Nanobody mutations against a DNA-binding protein

The target is a DNA-binding protein, possibly one domain of it: MARDHIRWAHGSLREAGEALRRKDYPRTVRRAQECVELSVKAVLRALGVEYPKEHDVSDVLRDLHIDLPSWFEDALPRIADIMAKITPQRGPAMYGIEGQLKPAGVIFSREDALRAFVDAEFVYGQCSKFLEDWFR

The starting binder is a nanobody, numbered sequentially along its chain: EVKLVESGGGLVQPGGSLRLSCAASGSIFRFSAMGWYRQTPGKQRDLVADIIVNYPAGYGDSVKGRFTISRDNTKNTVYLQMNSLKPEDTAVYYCYGLSGGGSFYWGQGTQVTVSS

All structures and binding outcomes here are computed predictions, not measurements.

1. Does S32K do anything to binding at all? Not really, it is predicted to be neutral. In the binder's CDR1, S32 rests against the target's V118. Lysine keeps that contact and adds a salt bridge to the target's E121. The charge pair may earn little because water competes for both partners and a flexible lysine is costly to hold still. The starting sequence remains the working design.

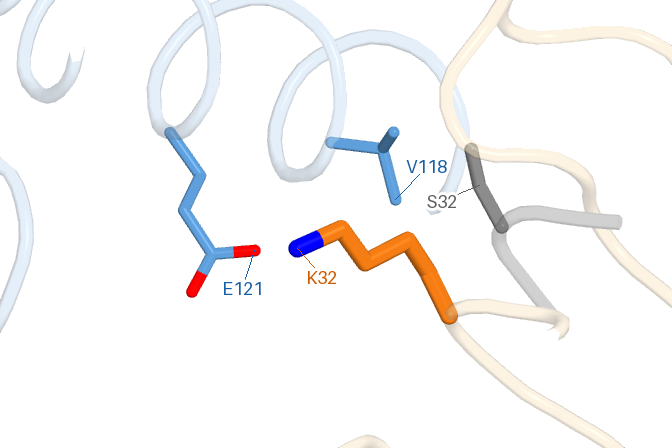
S32K near the target's V118 and E121, with the old side chain gray, the new one orange and target residues blue. Only one of the repeated predictions is pictured each time, with dashes for its possible hydrogen bonds; only those that persist from model to model count as bonds in the text.

2. Does I52M/L98Q weaken or strengthen binding? It sharply weakens predicted binding and is dropped. I52 in CDR2 lies against the target's L20, L114 and F117, while L98 in CDR3 covers L114 and V118. The variant cannot be placed reliably on the target, so its contacts are unknown. A more flexible methionine and a polar glutamine could each disturb the fit to this hydrophobic patch, and their effects cannot be separated.

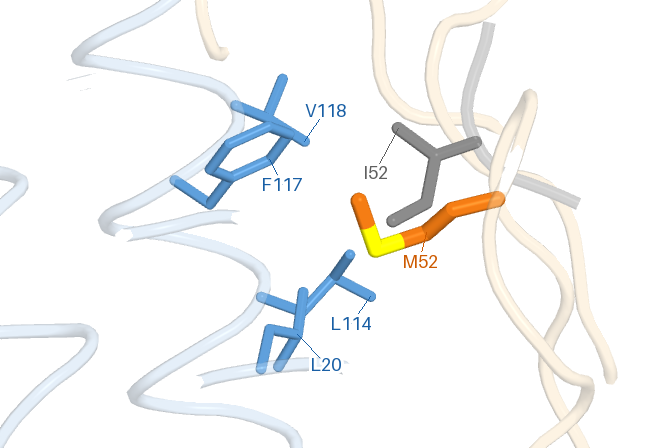
I52M with the target's L20, L114, F117 and V118.

3. Would G101S hurt how this binder sticks to the target? No, it is expected to have no real effect. G101 in CDR3 only grazes the target's R78, and serine does the same. The loop seems to accept a small polar side chain without finding a use for it, and the working design keeps glycine.

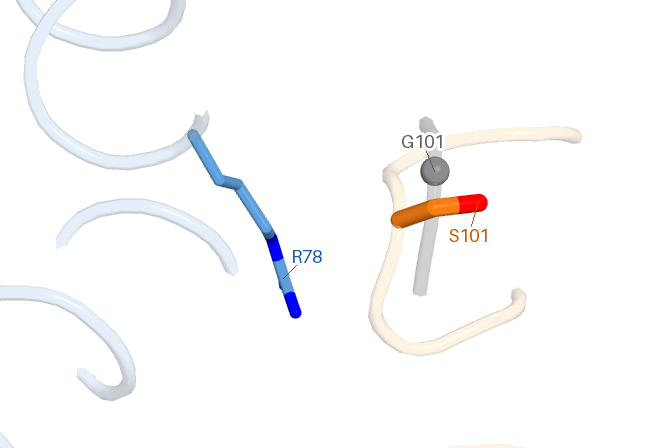
G101S beside the target's R78.

4. Is I52G bad news for binding? Yes, predicted binding suffers badly. Glycine removes the CDR2 side chain that fits against the target's L20, L114 and F117, and no dependable model of the complex emerges. Because this mutation comes alone, it suggests that the binder relies on isoleucine to fill the space among these nonpolar residues. I52 stays.

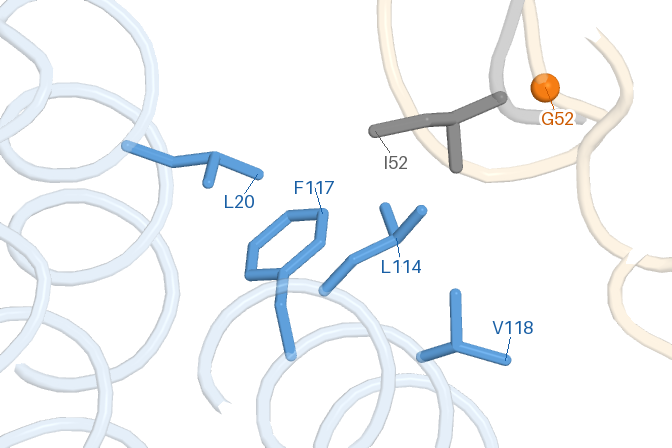
I52G laid onto the earlier design's pose, with the target's L20, L114, F117 and V118.

5. Does A33I make any difference to binding? Yes, it weakens it in the prediction. A33 in CDR1 has no consistent contact with the target. Isoleucine reaches the target's L114 and V118, but the binder's Y96 loses its own contact with L114. The added bulk probably crowds a patch that is already well covered, so even a hydrophobic side chain facing hydrophobic partners can be a poor trade. Alanine is kept.

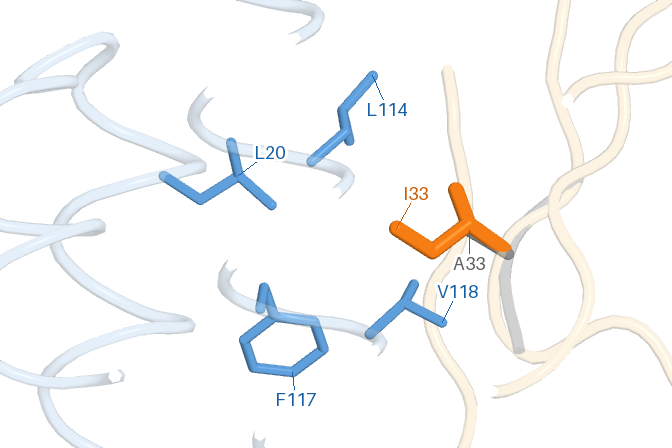
A33I with the target's L20, L114, F117 and V118, the old binder laid onto the new pose.

6. Does V53F weaken or strengthen binding to the target? It strengthens predicted binding. V53 in CDR2 just brushes the target's E121, whereas phenylalanine spreads across F117, V118 and E121. The ring likely covers helix surface that valine is too short to reach. CDR3 adjusts too: L98 takes over from F104 against the target's R115, and the backbone of G101 gains a hydrogen bond to the target's D119. V53F joins the working design.

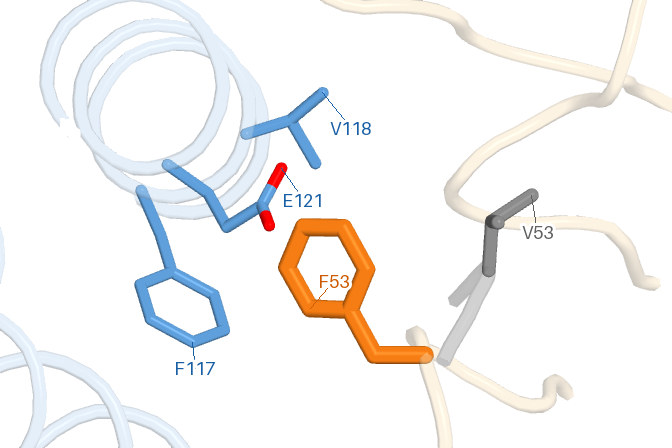
V53F alongside the target's F117, V118 and E121.

7. Would G58I hurt the binder's hold on the target? No, it should help, according to the prediction. G58 in CDR2 makes no lasting contact, while isoleucine settles against the target's L20 and R21. Nearby, the binder's P56 and Y59 gain backbone hydrogen bonds to the target's R21 and K23. In CDR3, F104 replaces L98 against R115, and the G101 bond to D119 goes. The benefit plausibly comes from extending nonpolar contact onto a neighboring helix. G58I is carried forward with V53F.

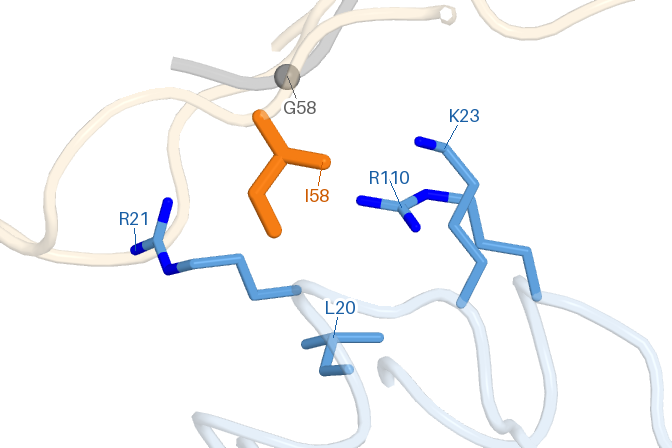
G58I with the target's L20, R21, K23 and R110.

8. Is G102P bad news for binding? Yes, modelled binding suffers. The backbone of G102 in CDR3 hydrogen-bonds to the target's R115, which proline only skims. The binder's G101 and L98 pick up contacts with R115, but F104 loses its own, and Y59 loses its bond to the target's K23. Proline restricts the backbone and has no amide hydrogen, so it may force a less suitable loop shape. The working design is unchanged.

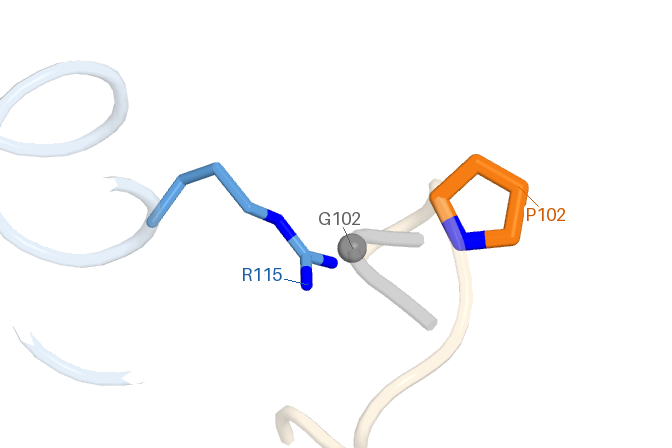
G102P next to the target's R115.

9. Does D50E do anything to binding at all? Yes, it is predicted to weaken it. Either acid at this CDR2 position forms a salt bridge with the target's R110. With glutamate, however, the binder's I58 leaves the target's L20, and both the backbone bond from Y59 and the salt bridge from framework residue D61 to the target's K23 are lost. The extra methylene may nudge this side of the binder out of place. D50 is retained.

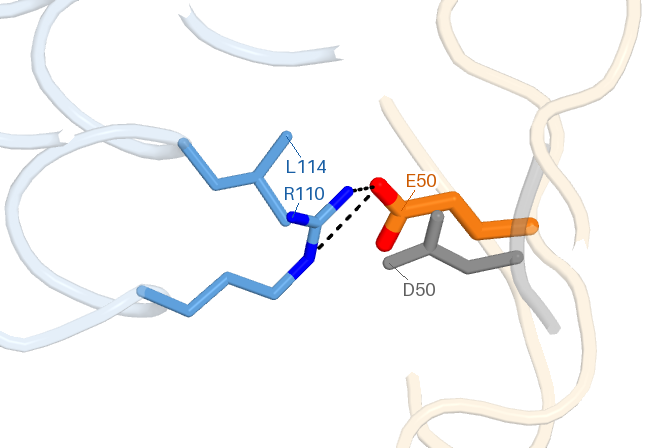
D50E with the target's R110 and L114.

10. Does I58R weaken or strengthen binding? It greatly weakens it in the computation, so isoleucine stays. I58 in CDR2 leans on the target's L20 and R21, and with arginine the binder has no trustworthy placement. The target's R21, K23 and R110 make this neighborhood positive, so charge repulsion is a likely cause. Lost packing alone seems insufficient, since the complex could still be modelled with glycine here.

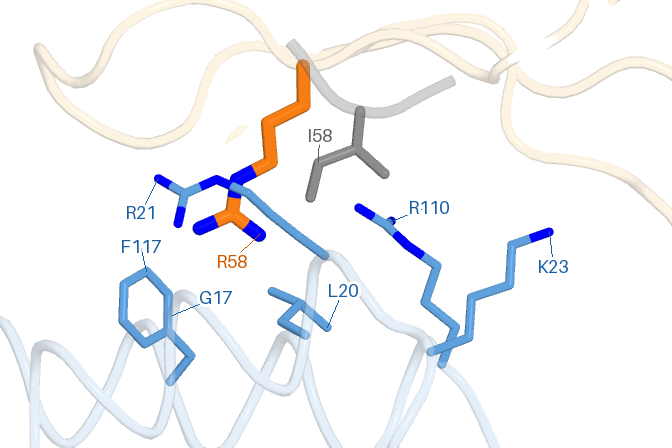
I58R among the target's G17, L20, R21, K23, R110 and F117.

11. Would Y55A/Y96R hurt how the binder sticks? Yes, it is predicted to hurt a great deal. Y55 in CDR2 lies against the target's F117 and hydrogen-bonds to E121, while alanine merely grazes R21. Y96 in CDR3 covers the target's L114, while arginine pairs with E111 but sits near the like-charged R110. The binder's Y37 and N54 gain hydrogen bonds, yet F53 comes off the target's V118, and P56 and Y59 lose their backbone bonds. New polar contacts apparently cannot replace the aromatic ones, though neither mutation can be blamed separately. Both tyrosines stay.

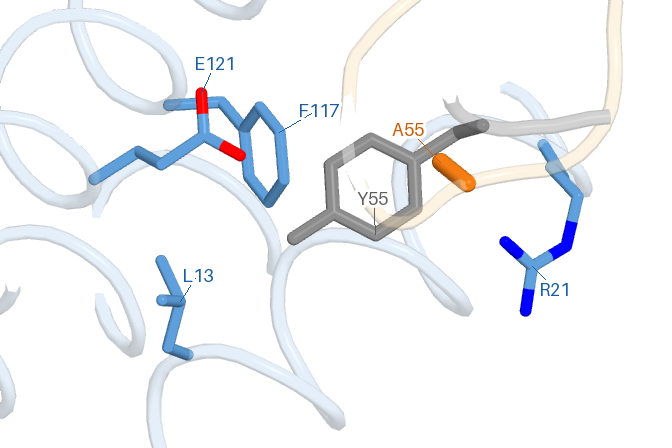
Y55A with the target's L13, R21, F117 and E121.

12. Is F104H bad news for binding? Yes, predicted binding falls steeply. F104 in CDR3 nestles against the target's E111, L114 and R115, and the histidine variant finds no convincing position on the target. Histidine is aromatic too, but smaller and more polar. The site probably needs a nonpolar ring to cover L114 and the carbon stems of its charged neighbors. F104 is kept.

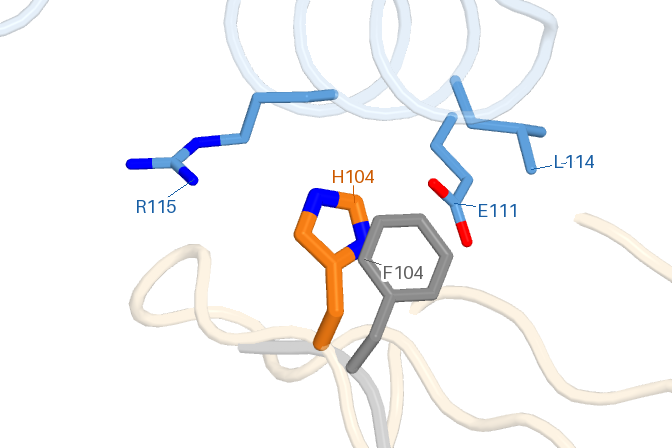
F104H beside the target's E111, L114 and R115.

13. Does L98D change binding at all? Yes, it severely weakens predicted binding. L98 in CDR3 sits against the target's L114 and V118, and with aspartate the modelled arrangement is too uncertain to read. Although similar in shape to leucine, aspartate would have to shed water to bring its charge against a greasy surface. That likely penalty also fits the result for the variant containing L98Q. Leucine remains.

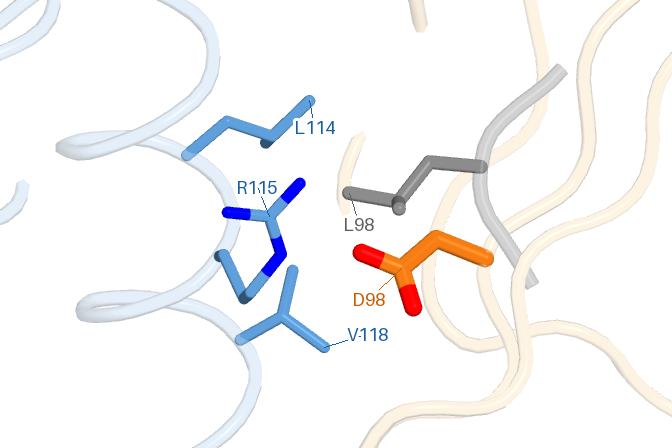
L98D with the target's L114, R115 and V118.

14. Does Y59Q weaken or strengthen binding? Neither, predicted binding holds steady. Y59 in CDR2 hydrogen-bonds to the target's K23 through its backbone, and glutamine preserves that bond. The side chain appears to contribute little to the interface, which would explain why the ring is dispensable. With nothing gained, the working design keeps Y59.

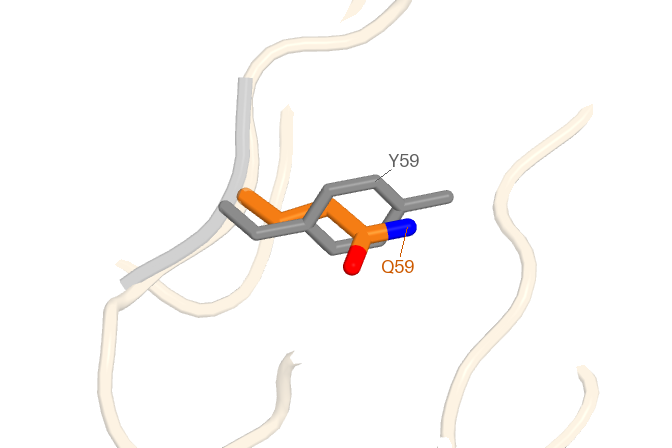
Y59Q, with no target residue close enough to be drawn.

15. Would D50H/F53H hurt binding to the target? Yes, it is expected to hurt badly, and the variant is set aside. Both positions are in CDR2, where D50 pairs with the target's R110 and F53 rests on V118 and E121. No reliable complex is obtained with the histidines. One removes the negative charge facing R110 and the other makes a nonpolar ring polar, so either or both could be responsible.

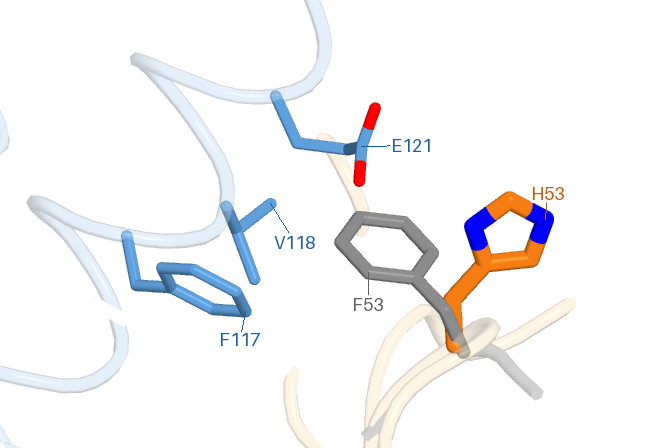
F53H laid onto the earlier design's pose, with the target's F117, V118 and E121.

16. Is Y55E/L98N bad news for binding? Yes, it suffers heavily in the prediction. At CDR2 position 55, glutamate trades tyrosine's contacts with the target's F117 and E121 for a salt bridge to R21. At CDR3 position 98, asparagine still meets the target's L114 but gives up V118. The binder's Y37, S99 and G101 gain hydrogen bonds, while P56 and Y59 lose theirs. Polar gains again seem a poor substitute for hydrophobic coverage, though each mutation's share is unknown. Neither is adopted.

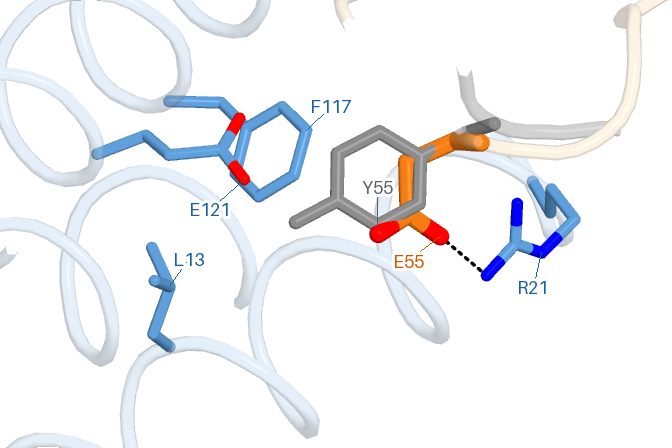
Y55E with the target's L13, R21, F117 and E121.

17. Does S32G/G102L do anything to binding? Yes, it strengthens predicted binding. In CDR1, glycine gives up serine's contact with the target's V118. In CDR3, leucine keeps the backbone bond to the target's R115, while L98 gains contact with R115 and G101 bonds to D119. Meanwhile I58 slips off the target's L20, and P56 and Y59 lose their backbone bonds. CDR3 may be seated better, but these contacts do not clearly explain the gain, and neither mutation can take the credit alone. Both enter the working design.

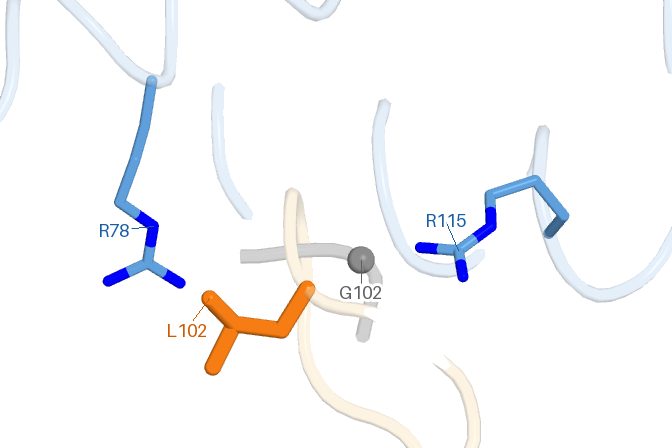
G102L with the target's R78 and R115, the old binder laid onto the new pose.

18. Does G101R/L102P weaken or strengthen binding? It weakens predicted binding by a wide margin. In CDR3, the backbone bond at position 101 moves from the target's D119 to R115. Proline keeps a backbone bond to R115 and also presses against the target's R78. The binder's Y55 and S99 gain contacts too, so lost contacts hardly explain the drop. Arginine may be unwelcome near R78 and R115, and proline may distort the loop, as suspected for G102P. The pair is discarded.

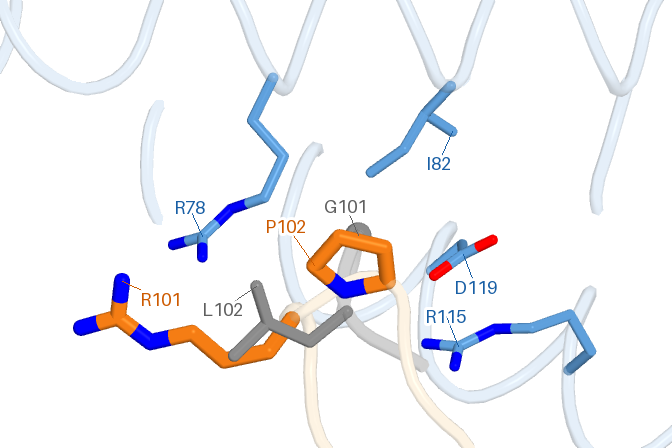
G101R/L102P with the target's R78, I82, R115 and D119.

The best design overall is S32G/V53F/G58I/G102L, predicted to bind far better than the start, with moderate confidence in its modelled interface: EVKLVESGGGLVQPGGSLRLSCAASGSIFRFGAMGWYRQTPGKQRDLVADIIFNYPAIYGDSVKGRFTISRDNTKNTVYLQMNSLKPEDTAVYYCYGLSGGLSFYWGQGTQVTVSS

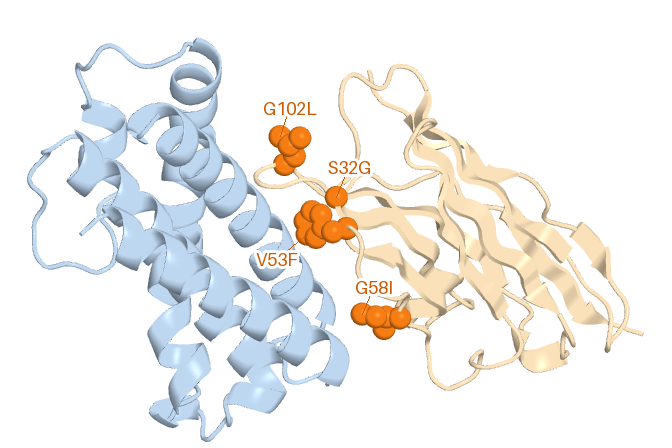
The whole final complex, with the target pale blue, the binder pale orange and the side chains that differ from the start as orange spheres.

The predictions favor a binder that covers the target's helical patch of L114, F117 and V118 with well-fitted hydrophobic side chains. On the binder, that means isoleucine at 52, leucine at 98 and phenylalanine at 53 and 104. The tyrosines at 55 and 96 also appear worth keeping, although they are only changed alongside other mutations. At the rim, the favored binder has isoleucine at 58 against the target's R21 and the short acid D50 paired with R110. Its framework adds D61 opposite the target's K23, L47 against R110 and Y37 against E111, while its CDR3 backbone at 100 to 102 hydrogen-bonds to R78, D119 and R115. Glycine at 32 and leucine at 102 are favored as a pair, and positions 32, 59 and 101 each tolerate at least one polar replacement.

The predictions argue against hollowing out binder position 52, putting polar or charged side chains at 98 or 104, enlarging A33 to isoleucine, lengthening D50, and placing arginine at 58 or proline at 102. Above all, they favor keeping the hydrophobic patch covered over trading that coverage for extra salt bridges or hydrogen bonds.